The starting design was a nanobody against the probable cation efflux system protein CusF from Bordetella petrii.

Target sequence: MSQSSNSDSTAQSAEGTGAIDALDTQSGTVKLSHGPIKSLNWPAMTMSFPVAEKKLLQGLKVGDKVKFSLRNGSSSPVITKITPTQ

Starting nanobody: EVQLVESGGGLVQTGGSLRLSCTASGSDADLYDMGWYRQVPGTQYELVAGIFNYVTTMYEDSVKGRFTISRDNAKNTLYLQMNSLKPEDTGMYYCAGRRPGNLRLSWGQGTQVTVSS

Backbone model:
Amino acid sequence: MSQSSNSDSTAQSAEGTGAIDALDTQSGTVKLSHGPIKSLNWPAMTMSFPVAEKKLLQGLKVGDKVKFSLRNGSSSPVITKITPTQ
Amino acid sequence: EVQLVESGGGLVQTGGSLRLSCTASGSDADLYDMGWYRQVPGTQYELVAGIFNYVTTMYEDSVKGRFTISRDNAKNTLYLQMNSLKPEDTGMYYCAGRRPGNLRLSWGQGTQVTVSS
């Protein structure tokens, strides 16, 4: 029964939405134009992210609108889930 | 608590150069990831260049070959050397960073870069 401490400065994961600007399934990266993630102090912005597993990018195409999950990674924030939305 | 202060912005002509600096200070100024972000008028914010895990650099395609990001860990300072500046590089440039284990970004107040044609 975790109650939110969203005003807390510590965040290890988050969800966002956006559109795919580019995919590199060989390297396992995706470039997103995403909406704000206010809990993280992230504005709407365009940024590339590595994915935790290359298979997450299967079936995705440039222009798809997606919901995604982020976690801390060893060298950058990492997408752990990414799925199309309508 | 971390405070980020940018400097080095200004007005330059097309083809000119600027070097931006960002110094982190405060009780926990050891930032794992640091980066330069810009908002060009009429556009979204974009990551221009970042240093992740203290050492791993990343650049937006439009600045590769022209901008160089670097970091002096002893001074807690992030730099952006901007060469061959173009009018489309005009915008407010922000330094941002985060501590290990925390996706939340801390942001500076920004420094204006204006490139005249």
């Amino acid at each position: 029964m975790s109650q939110s401490s969203n005003s807390d400065s510590t965040a290890q994961s988050a969800e966002g939405t956006g559109a795919i600007d580019a995919l590199d399934t060989q390297s396992g990266t995706v470039k997103l134009s995403h909406g704000p993630i206010k809990s993280l102090n992230w504005p709407a912005m365009t940024m590339s992210f590595p994915v935790a597993e290359k298979k997450l990018l299967q079936g995705l195409k440039v222009g798809d609108k997606v919901k995604f999950s982020l976690r801390n990674g060893s060298s950058s924030p990492v997408i752990t889930k990414i799925t199309p939305t309508q | 608590e971390v405070q980020l202060v940018e400097s080095g912005g200004g007005l330059v002509q097309t083809g000119g150069s600027l070097r931006l600096s960002c110094t982190a200070s405060g009780s926990d100024a050891d930032l794992y990831d640091m980066g330069w972000y810009r908002q060009v008028p009429g556009t979204q914010y974009e990551l221009v260049a970042g240093i992740f895990n203290y050492v791993t650099t990343m650049y937006e395609d439009s600045v590769k070959g022209r901008f160089t990001i670097s970091r002096d860990n002893a001074k807690n300072t992030l730099y952006l050397q901007m060469n061959s500046l173009k009018p489309e590089d005009t915008g407010m440039y922000y330094c941002a960073g985060r501590r290990p284990g925390n996706l939340r970004l801390s942001w500076g107040q920004g420094t204006q870069v204006t490139v005249s044609s």

All structures here were predicted, and every binding outcome was computed from them rather than measured. Numbering is sequential along each chain, not by an antibody scheme.

The nanobody sat with CDR3 against target residues L40 to W42, its L103 tucked among the target's A11, L40, N72 and P77. Framework residues Y37, Q44, Y45 and L47 covered the target from P43 to M47, and E60 formed a salt bridge with target K31. CDR1 and CDR2 met the target's serine loop, S74 to S76.

## Trial 1: L105->I

Binder L105 lay against target W42, its backbone hydrogen-bonded to L40 and N41. Given L105->I, the model expected diminished binding. Isoleucine kept those contacts, so they do not explain the loss; perhaps branching near the backbone fitted less well.

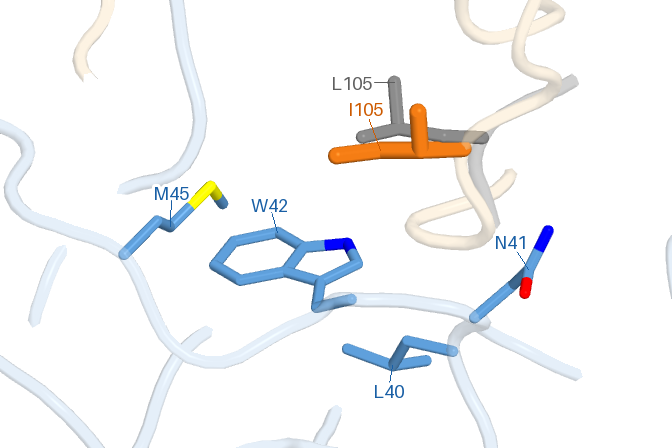
L105->I beside target L40, N41 and W42, with the old side chain gray, the new one orange and target residues blue. Here and below, any dashes link polar atoms that lie close in one sampled model; the text counts only contacts that most of the models share.

## Trial 2: R104->P

Binder R104, resting on target L40 and N41, became proline. The predicted grip was thereby greatly loosened. No reliable pose emerged; proline may have distorted the backbone between binder L103 and L105, which both hydrogen-bonded to the target.

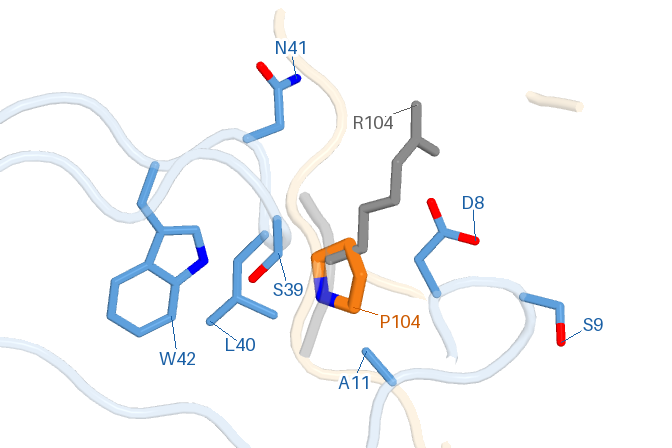
R104->P near target S39, L40 and N41.

## Trial 3: T56->D and L105->I

Binder T56 grazed target S75, while L105 leaned on W42. Introduced together, T56->D and L105->I were a predicted setback for binding. D56 found no stable partner, I105 kept leucine's contacts, and binder F52 lost target S76 and P77. Since L105->I was unfavorable alone, the aspartate need not have been responsible.

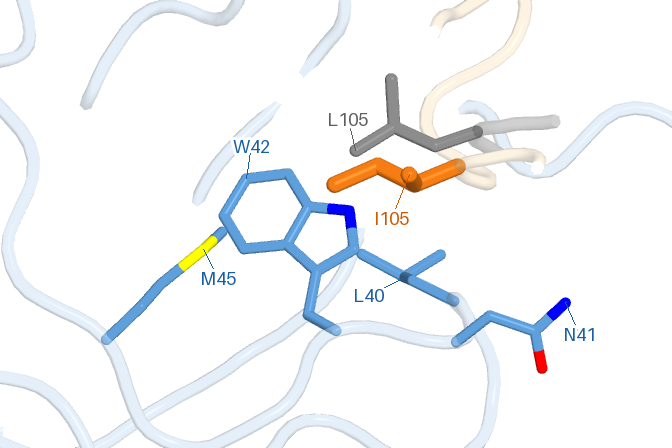
L105->I with target L40, W42 and M45.

## Trial 4: F52->Y and M58->Q

Binder F52 touched target M47 and S75 to P77, and M58 brushed S48. With F52->Y and M58->Q, predicted binding went up, and this became the parent sequence. Y52 retained only S75 and S76, while Q58 still brushed S48. More polar side chains may suit these serines, but no added contact explained the gain, and neither mutation was tested alone.

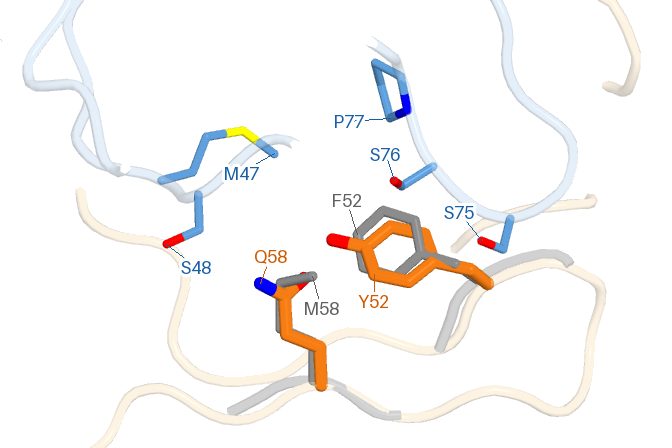
F52->Y and M58->Q near target M47, S48, S75 and S76.

## Trial 5: Y32->K

Binder Y32 hydrogen-bonded to the backbone of target S74. The Y32->K variant's modelled grip was tighter than before, and the mutation was carried forward. Lysine bonded to the backbone of S75 instead; its flexible chain and charged amine probably suited a loop carbonyl.

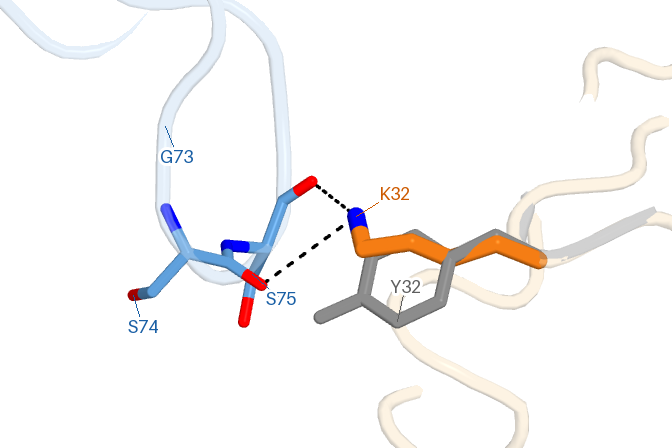
Y32->K beside target G73, S74 and S75.

## Trial 6: Y52->V

Binder Y52 rested on target S75 and S76. With Y52->V, computed affinity decreased relative to the parent sequence. Valine only just reached S75, and binder L47 lost its hold on target T46 and M47. The ring may have helped seat the neighboring framework.

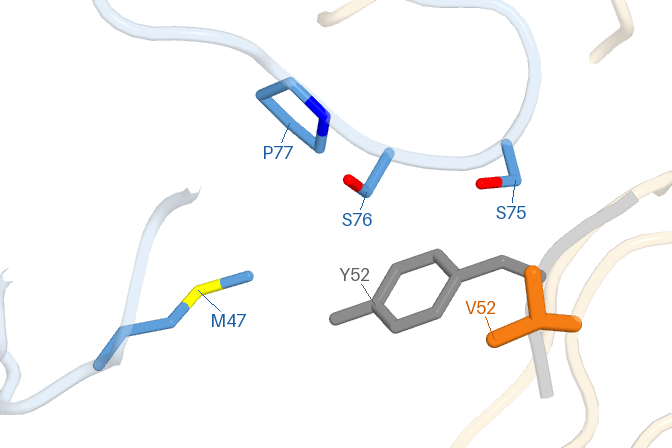
Y52->V near target M47, S75 and S76.

## Trial 7: R98->S and N102->T

Binder R98 lay on target P77; N102 touched T10 and bonded to the backbone of A11. Given R98->S and N102->T, the model expected essentially unaltered binding, and the parent sequence stayed. S98 had no lasting contact and T102 only faint ones. Binder K32 lost its bond to the serine loop while N53 gained one, possibly compensating.

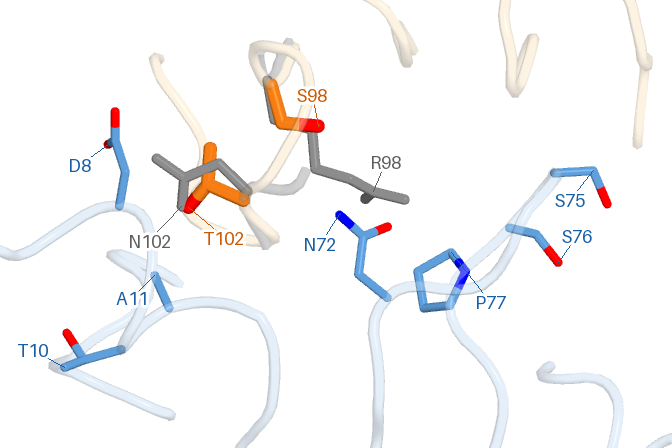
R98->S and N102->T near target A11, N72 and P77.

## Trial 8: N53->H and L105->F

Binder N53, skimming target S74 and S75, became histidine, and L105, against W42, became phenylalanine. This loosened the predicted grip considerably. Both replacements kept the old contacts, but binder L47 came away from target T46 and M47. A bulkier residue at 105 might have displaced the framework, though the histidine could also have contributed.

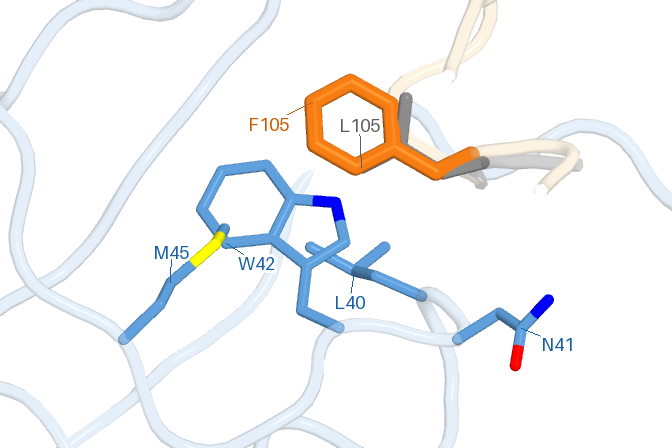
L105->F beside target W42 and M45.

## Trial 9: Y52->L, N53->F, N102->V and L103->V

Binder Y52 and N53 faced the target's serine loop, N102 bonded to its A11, and L103 filled the space between its L40, N72 and P77. Together, these mutations were a large predicted setback. The complex could not be placed with confidence. Shortening L103 and removing the Y52 ring are both plausible causes.

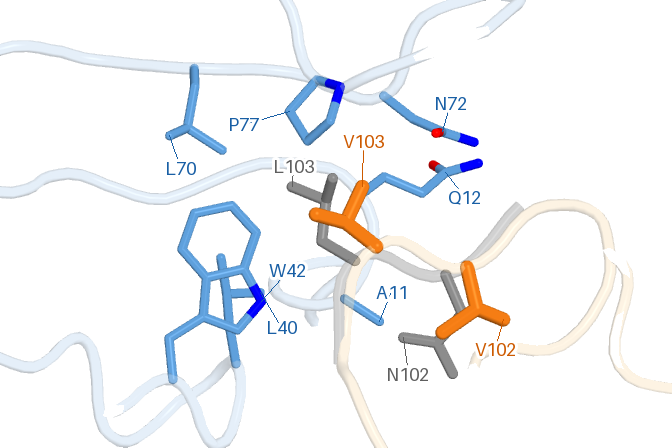
L103->V and N102->V among target A11, L40, N72 and P77.

## Trial 10: R98->V

Binder R98 leaned against target P77. With R98->V, predicted binding went down. Valine made no persistent contact, but neither had serine in the neutral trial 7, so losing P77 is an incomplete explanation. Valine's branching may have mattered, or N102->T may have offset a loss there.

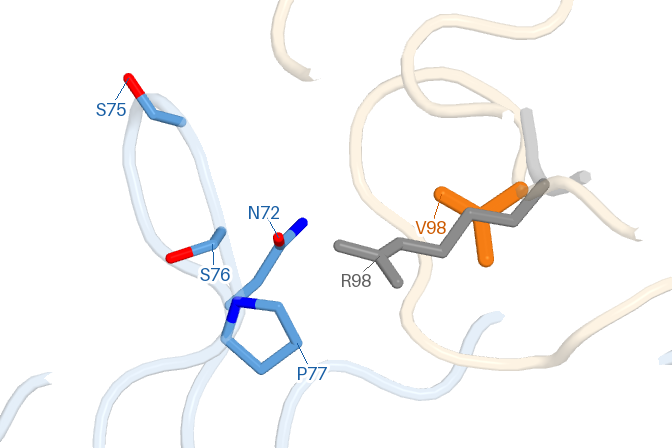
R98->V near target N72 and P77.

## Trial 11: R98->Y, G101->A, N102->Q and L105->E

Binder R98, G101, N102 and L105 met target P77, N72, A11 and W42, respectively. This variant's modelled grip was far looser than before, and it had no trustworthy pose. Putting a carboxylate against W42 was probably costly, although the mutations' effects cannot be separated.

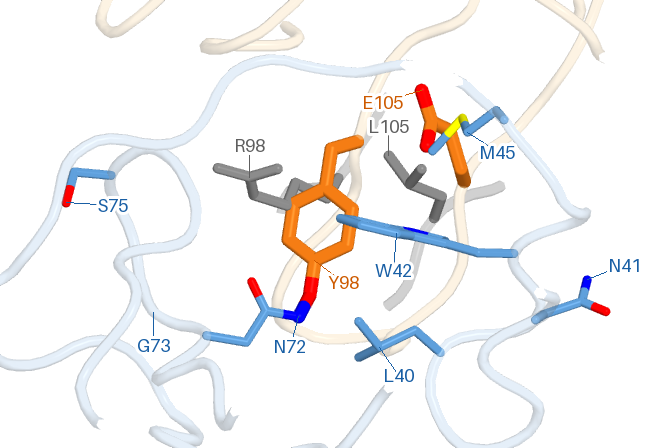
L105->E and R98->Y near target L40, W42 and N72.

## Trial 12: Y52->L and L103->P

Binder Y52 covered target S75 and S76, while the well-enclosed L103 made backbone hydrogen bonds to A11 and W42. With Y52->L and L103->P, computed affinity fell far below that of the parent sequence. The pose shifted, L52 kept only S76, and P103 made merely glancing contacts. Proline lacks both leucine's reach and its backbone NH, a likely cost, but Y52->L may have shared the blame.

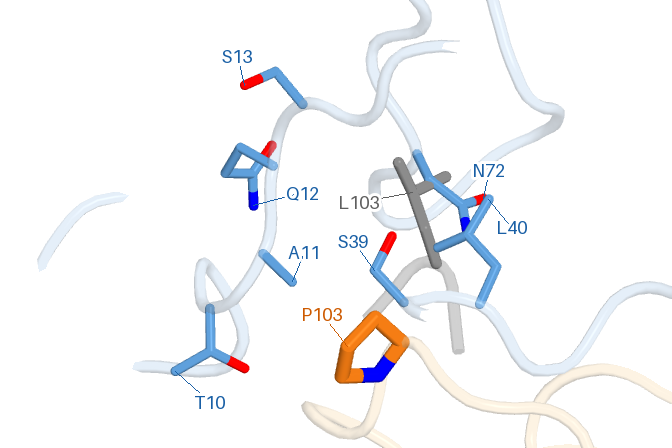
L103->P among target T10, A11, L40 and N72.

## Trial 13: D28->N, A29->T, T57->L and N102->T

Binder D28, A29 and T57 had no stable target contacts; N102 engaged target T10 and A11. Given these mutations, the model expected improved binding, and all four entered the parent sequence. The first three positions still lacked partners, and T102 only brushed A11 and N72, so the contacts do not explain the gain.

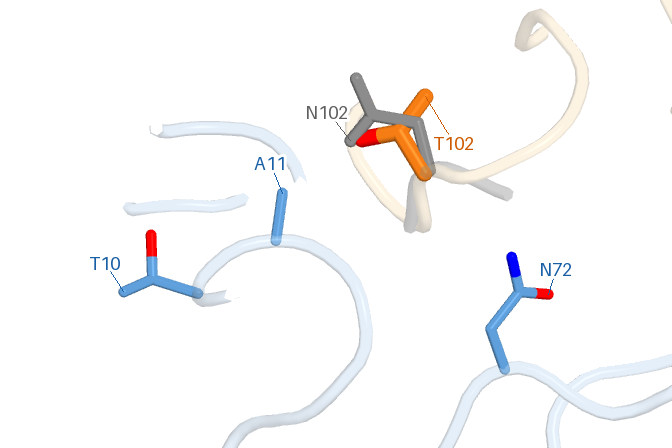
N102->T beside target T10, A11 and N72.

## Trial 14: Y54->R and P100->E

The binder was altered by Y54->R and P100->E, at positions without lasting target contact. Its predicted grip remained about as it was, and neither mutation was kept. The new charges found no partners, which probably explains their small effect.

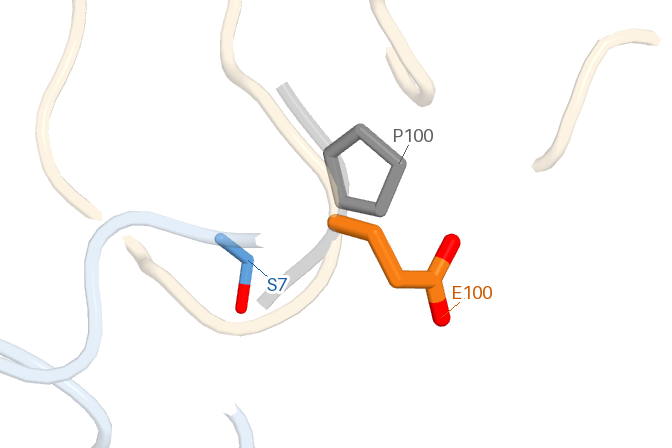
P100->E near target S7.

## Trial 15: R99->P

Binder R99 had no consistent contact with the target. R99->P was a neutral change for predicted binding and was not retained. Proline likewise stayed clear, suggesting that this part of CDR3 tolerated a constraint that position 104 did not.

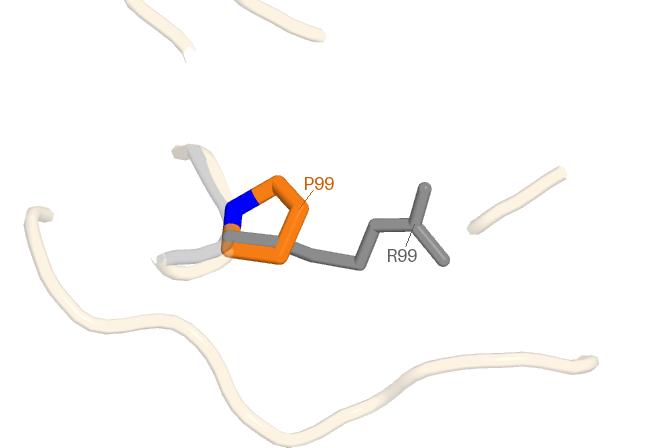
R99->P, with no target residue close enough to draw.

## Trial 16: Y52->L

Binder Y52 now lay across target S75, S76 and P77. With Y52->L alone, predicted binding went down sharply. Leucine only grazed S75, binder K32 switched its bond to target S74, and binder L47 lost T46 and M47. As with valine, an aliphatic side chain apparently could not replace the flat ring.

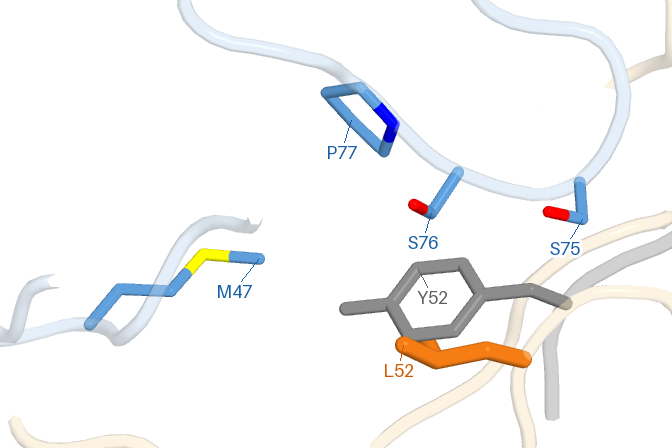
Y52->L near target M47, S75, S76 and P77.

## What the predictions favor

The best design came from trial 13 and carried D28->N, A29->T, Y32->K, F52->Y, T57->L, M58->Q and N102->T. It was predicted to bind far better than the start, with a confidently modelled interface.

Final sequence: EVQLVESGGGLVQTGGSLRLSCTASGSNTDLKDMGWYRQVPGTQYELVAGIYNYVTLQYEDSVKGRFTISRDNAKNTLYLQMNSLKPEDTGMYYCAGRRPGTLRLSWGQGTQVTVSS

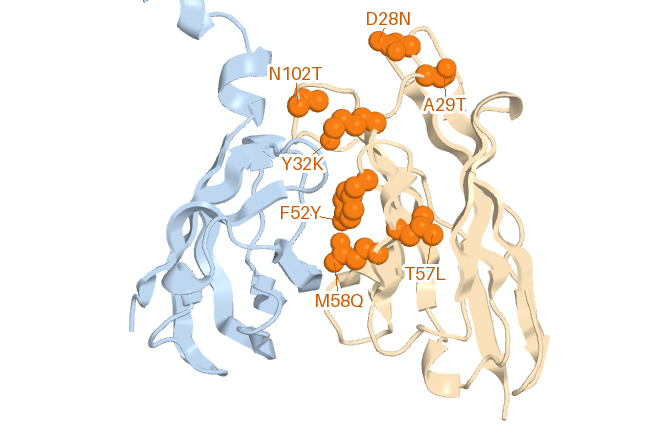
The final complex, with the target pale blue, the binder pale orange and side chains that differ from the start as orange spheres.

The predictions favor an intact binder segment from L103 to L105: leucine at 103 among target L40, N72 and P77, leucine at 105 against W42, and a backbone free to hydrogen-bond. Framework Y37, Q44, Y45, L47, E60 and W107 complete that surface, though none was varied. At the target's serine loop, the preference is for lysine at binder 32 and an aromatic ring at 52, with arginine favored over valine at 98.

They disfavor valine or leucine at binder 52, proline at 104 and isoleucine at 105. Valine or proline at 103 and phenylalanine or glutamate at 105 also fared badly, but only in combinations. Binder positions 54, 99 and 100, outside the stable interface, appeared to leave room for change.